Scientist: The target is a DUF1569 domain-containing protein from Micrococcales: MSSPFTSSTDIPDAPSSLAALVTFVDTLESRVRQQGSGAVLLSPRGTYSFSETAQHAAQSIGYSMTGYPHLAPVSLRVTVGRAVKHLFLRRGAMRHNLSAPVSGAPELDPAMPDLAAVAVLRTAVNALVAFTGDLQPHPTYGRCTKAQVVNLQTQHLREHLPGADAPAAPQPATPAR

The starting minibinder is: QNLDEDDKEALKLFKDGAGDIDNLDEQYQYYKKYVLEEFKDEDPDFIKEILDELKIVLKEVEAQ

The predicted pose of the binder on its target:
Amino acid sequence: MSSPFTSSTDIPDAPSSLAALVTFVDTLESRVRQQGSGAVLLSPRGTYSFSETAQHAAQSIGYSMTGYPHLAPVSLRVTVGRAVKHLFLRRGAMRHNLSAPVSGAPELDPAMPDLAAVAVLRTAVNALVAFTGDLQPHPTYGRCTKAQVVNLQTQHLREHLPGADAPAAPQPATPAR
Amino acid sequence: QNLDEDDKEALKLFKDGAGDIDNLDEQYQYYKKYVLEEFKDEDPDFIKEILDELKIVLKEVEAQ
């Protein structure tokens, strides 16, 4: 059975827009405010709390503008990293170690309240939306266009918080890895 | 799809990370090790997709 709405236009490059990233954060914040963070599924493959997850995502988004503290060697970024980037952009969904911190980043604050962490994430997303400067290389993927950064950061959020941007979906839970 | 000039210059500076491997198959075997280590806990079909993409990328880099 084919999808009647997504026929010939689906996924030439993983669709990514500022609207999708903003919608993710809008939906996440609304859900947390109305139902608490317990209503948001954390990926069972990760070990971060909800607050730590939001902070971690904010670090990654922020570093795309200011520069990541540590980068993989360039030979790996333009080969292995580029291959992984192309695959994730084509699939529209990334897969990586959800317990890995951003190398060289400050430690996440385990005591930060959930809504404060969402505000930190919101600030990073708003800054990226407004950003017109030169984006900085990703530690693995190397240089990315703004469209690619937005796409990959949205995938990163979705991997950590599966279904968080879905409208009240009846079947949110997925098996642990 | 093409490398930009910064990537080409950076790769030239770090090609010695792969040694004197001029053969695409030897380059593939060299970088495959890093894929297998990074994704060692993933399912084999997912790892195969990455490795297939790596072959494409290496051809692109060599053509630069």

All structures here are computed, and every change in binding reflects a prediction of the interface rather than a measurement.

What happens when the binder takes D4->S, L11->K, E42->D and E53->G?

Colleague: Computed binding goes down. K11 gives up the leucine's packing on target S75 and V78. G53 loses the glutamate's hydrogen bond to target H86 and its salt bridge to R90. Binder S4 settles against target R143 and D42 still pairs with R95, but the binder shifts. The lost contacts are plausible causes, and the starting design remains our template.

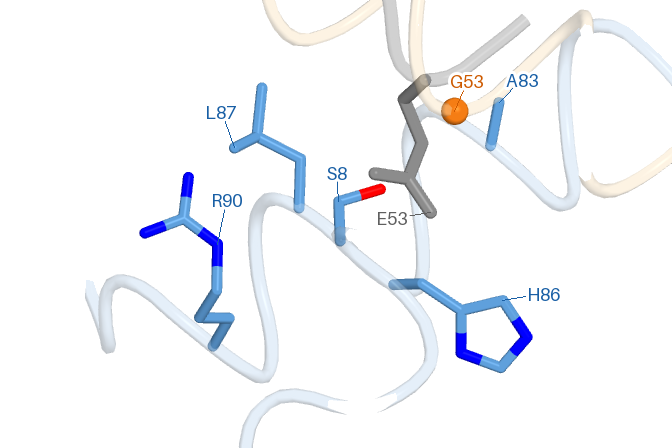
E53->G near target A83, H86, L87 and R90, with the old side chain gray, the new one orange and target residues blue. Each close-up shows one of several predicted models, with close polar atoms joined by dashes; the discussion ignores those that don't recur across predictions.

Scientist: How about D6->E, Y31->L, F46->L and L54->I?

Colleague: This candidate is predicted to diminish binding sharply, with no reliable placement on the target. In the template, binder Y31 covers target L76, T79 and V80, F46 meets F88, R91 and R95, and L54 rests on T79, V80 and A83. Trimming two aromatic rings may weaken that packing, though no swap is isolated.

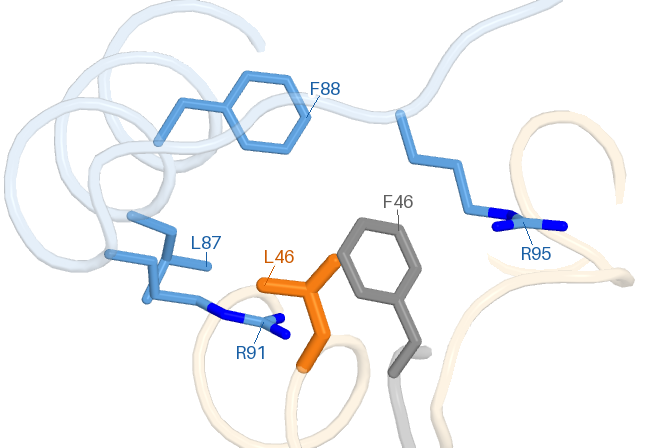
F46->L beside target L87, F88, R91 and R95.

Scientist: And N2->Q with A10->R?

Colleague: Computed binding drops steeply, and the docking is uncertain. Binder N2 only grazes target R82, while A10, in the first helix, sits against V74. A long, charged arginine may fit poorly on that hydrophobic spot.

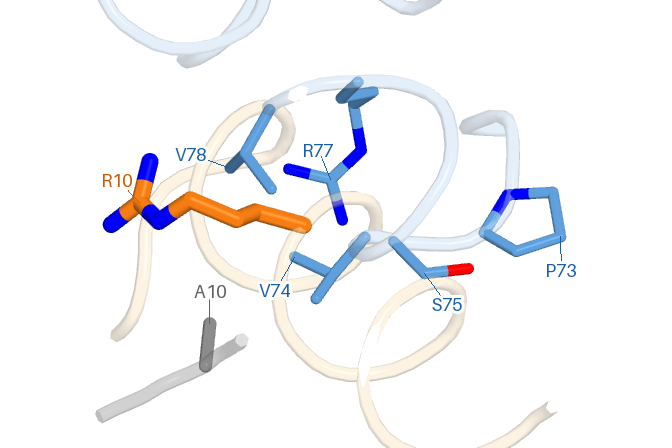
A10->R laid onto the template's pose, near target V74, S75, R77 and V78.

Scientist: What do N2->M, E42->K, E49->Q and L54->I do?

Colleague: They are predicted to diminish binding greatly, leaving no trustworthy arrangement. Binder E42 and E49 normally form salt bridges with target R95 and R91. Reversing one charge and neutralizing the other probably works against this arginine-rich surface.

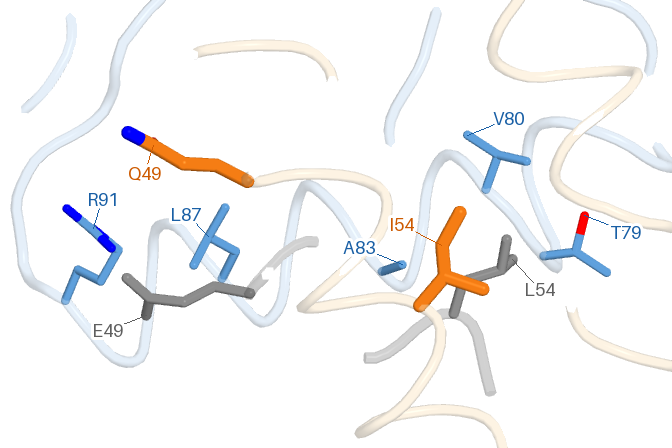
L54->I and E49->Q with target T79, V80, A83, L87 and R91.

Scientist: Suppose we take L3->I, L11->R, F39->Y and E60->A?

Colleague: Computed binding falls a long way, and the new contacts can't be read with confidence. In the template, binder L3 lies against target R82, E60 pairs with that arginine, and F39 touches V84. Alanine cannot keep the salt bridge, and R11 puts a charge where leucine meets target V78. Either could contribute.

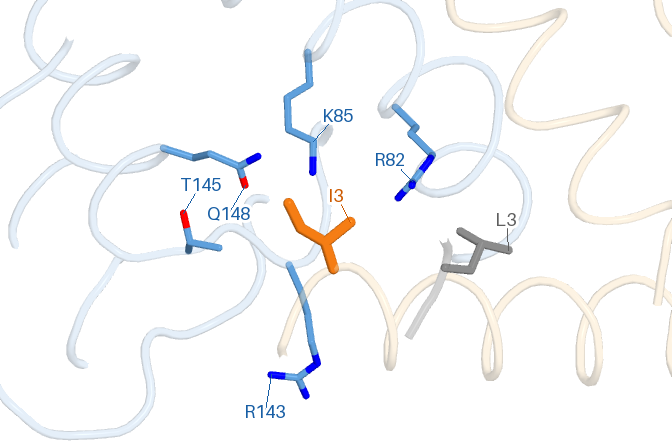
L3->I laid onto the template's pose, near target R82, K85 and R143.

Scientist: What about D6->E and V57->T?

Colleague: The pair is predicted to boost binding and becomes the template. E6 keeps the salt bridge to target R143 with a longer side chain. T57, in the third helix, adds a hydroxyl in a valine-like shape and still meets target T79, R82 and A83. Binder D7 picks up target V74, while E53 loses its hydrogen bond to H86 and L54 leaves T79. These contacts don't clearly explain the gain.

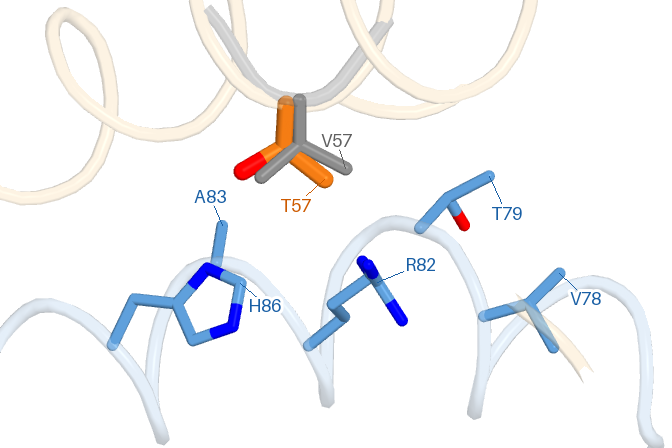
V57->T beside target T79, R82 and A83.

Scientist: How do D7->E, K8->L, L11->A and K15->R fare?

Colleague: Computed binding is essentially unchanged, so the template stays. E7 reaches target R143 for a new salt bridge, but A11 only brushes V78, and binder F14 comes off target S75. Gains and losses may cancel. Binder positions 8 and 15 make no lasting contact before or after.

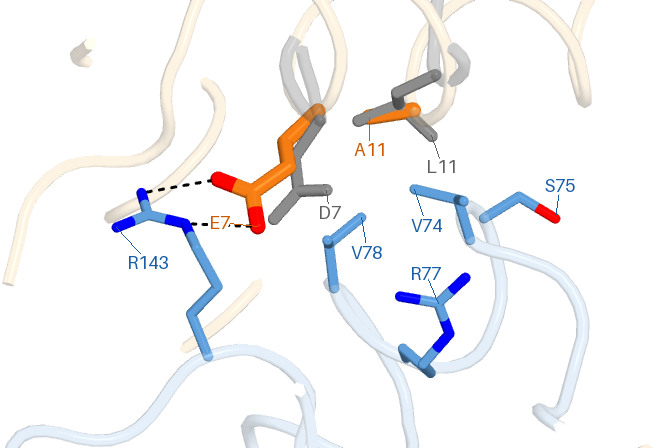
D7->E and L11->A near target V74, S75, V78 and R143.

Scientist: And Q1->S, L3->Y, Y30->F and F39->Y?

Colleague: Computed binding goes far down, without a dependable docking. Binder Q1 bonds to target R82 through backbone, which serine could in principle preserve, and Y30 has no stable contact. Tyrosine may be awkward where binder L3 fits against target V78 and R82, or where F39 meets V84, but the cause is unresolved.

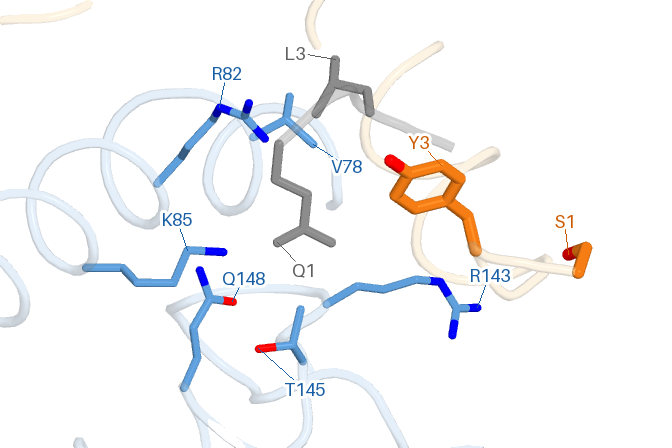
Q1->S and L3->Y laid onto the template's pose, near target V78, R82 and R143.

Scientist: What comes of Y31->L, V35->A, E53->H and V61->I?

Colleague: These are predicted to diminish binding substantially. L31 and A35 keep their target partners, including V80, with smaller side chains, and I61 has no regular contact. H53 loses the salt bridge to target R90, as glycine did, and touches F5 and A83. The binder shifts, pulling its Q1 and L3 off target R82. New salt bridges elsewhere apparently don't compensate.

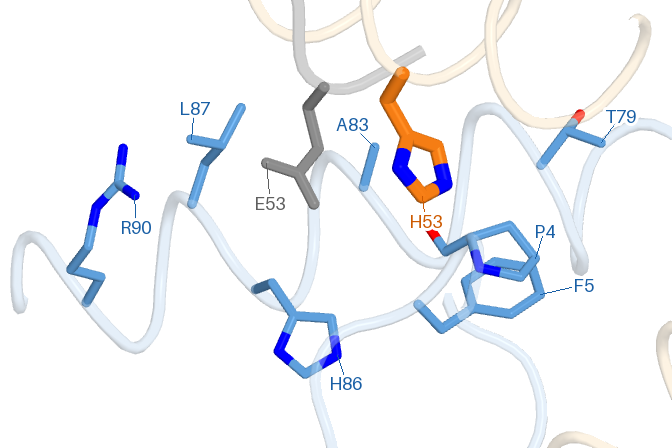
E53->H among target F5, A83, H86 and R90.

Scientist: How about L3->I, E6->Y, L54->Y and E60->K?

Colleague: Computed binding plunges, and no convincing complex emerges. The swaps remove the acids that pair with target R143 and R82, putting a like charge by the latter. Tyrosine may also be too bulky where binder L54 meets target V80 and A83.

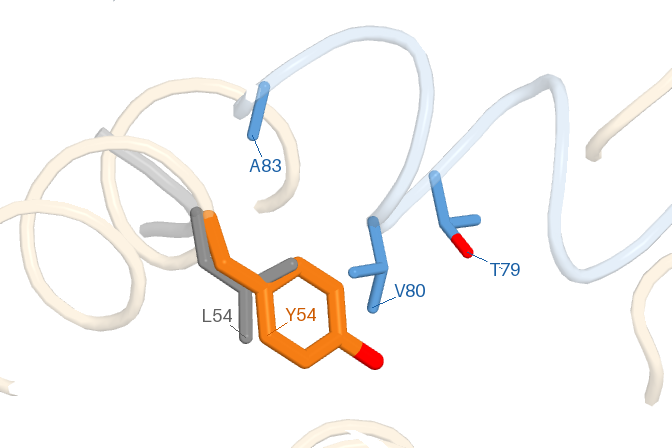
L54->Y against target T79, V80 and A83.

Scientist: And Y34->K with E42->L?

Colleague: Down goes computed binding. K34, in the second helix, still touches target L76, though with a charged chain in place of a ring. L42 rests on target R95 but loses the salt bridges to it and to R45. Binder D43 pairs with R95 instead, which seemingly isn't enough.

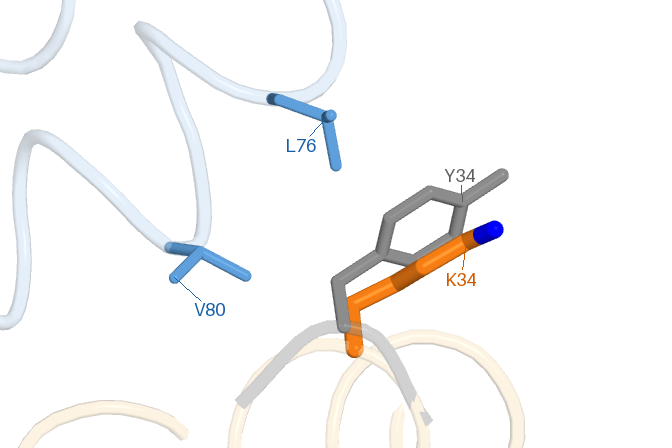
Y34->K beside target L76 and V80.

Scientist: What do D7->E, F39->Q, E42->D and E49->D give?

Colleague: Computed binding goes up, making this candidate the template. E7 adds a salt bridge to target R143 while keeping V74 and V78, this time with binder L11 intact. Binder N2 gains a backbone hydrogen bond to R143 too. The shorter D42 and D49 still pair with target R95 and R91, and Q39 lets go of V84. The extra grip on R143 may be what helps, though the swaps aren't separated.

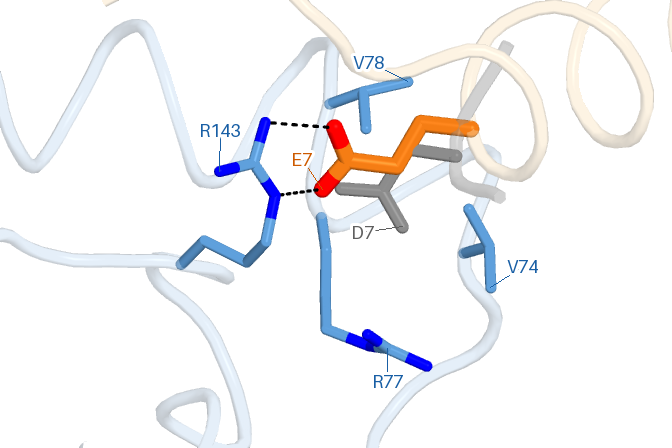
D7->E with target V74, V78 and R143.

Scientist: What about L3->F, Y34->D, D49->N and L58->M?

Colleague: That set is predicted to diminish binding heavily, and the binder moves. F3 keeps target R82 but loses V78. D34 trades packing on target L76 and V80 for a backbone hydrogen bond with N97. Neutral N49 loses the salt bridge to target R91, and M58 leaves T79. Both hydrophobic fit and charge pairing appear to suffer.

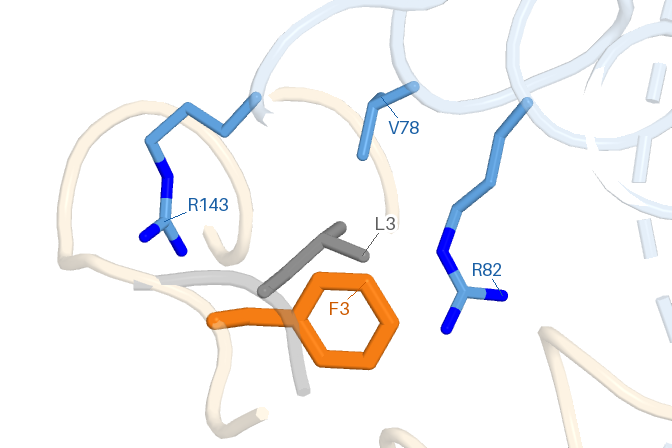
L3->F near target V78, R82 and R143.

Scientist: And N2->G with E26->D?

Colleague: Computed binding holds about level, and the template is kept. G2 preserves the hydrogen bond to target R143, which uses backbone and so needs no side chain. Neither acid at binder position 26 engages the target consistently.

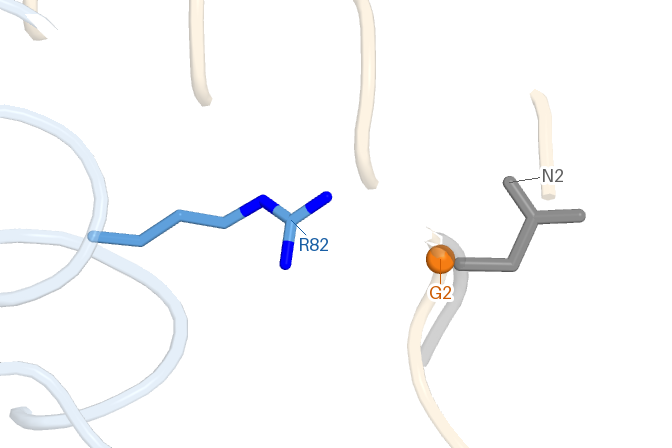
N2->G with target R82.

Scientist: What happens with N2->W, L3->W, D4->W and L54->Q?

Colleague: Computed binding collapses, and the placement becomes unreliable. Three tryptophans may crowd the binder's opening loop, and they remove the salt bridge from its D4 to target R143. Q54 also brings a polar amide to hydrophobic target V80 and A83.

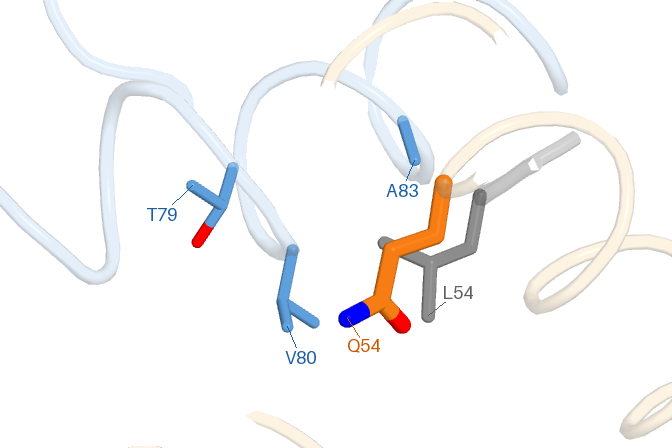
L54->Q beside target T79, V80 and A83.

Scientist: Which design comes out best overall?

Colleague: The one carrying D6->E, V57->T, D7->E, F39->Q, E42->D and E49->D. It is predicted to bind far better than the starting design, with a confidently modelled interface.

Its sequence is: QNLDEEEKEALKLFKDGAGDIDNLDEQYQYYKKYVLEEQKDDDPDFIKDILDELKITLKEVEAQ

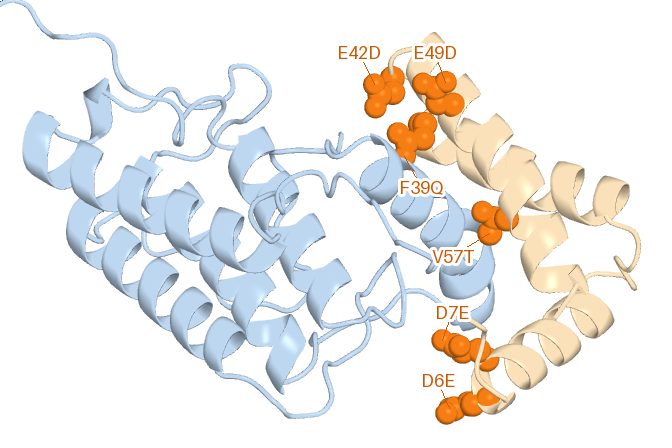
The final complex, with the target pale blue, the binder pale orange and side chains that differ from the start as orange spheres.

Scientist: So what does this target want from a binder?

Colleague: The predictions favor hydrophobic packing along the target's helical stretch from V74 to F88, bordered by acids that meet its arginines. On the binder, L3 and L11 cover target V78, and small A10 fits against V74. Binder Y31, Y34, V35, L54 and L58 share target L76, T79, V80 and A83, while F46 meets F88. Binder T57 lies against target R82 and A83.

For charge, they favor binder D4 and E7 at target R143, D42 at R95, D49 at R91, E53 at R90 and E60 at R82. Binder position 2 can do without a side chain, and 39 without a ring.

They disfavor neutralizing or reversing those acids, putting charges into the hydrophobic patch, enlarging the opening loop's side chains and replacing binder L54. Since the swaps always come in groups, these patterns are firmer than a verdict on any one residue.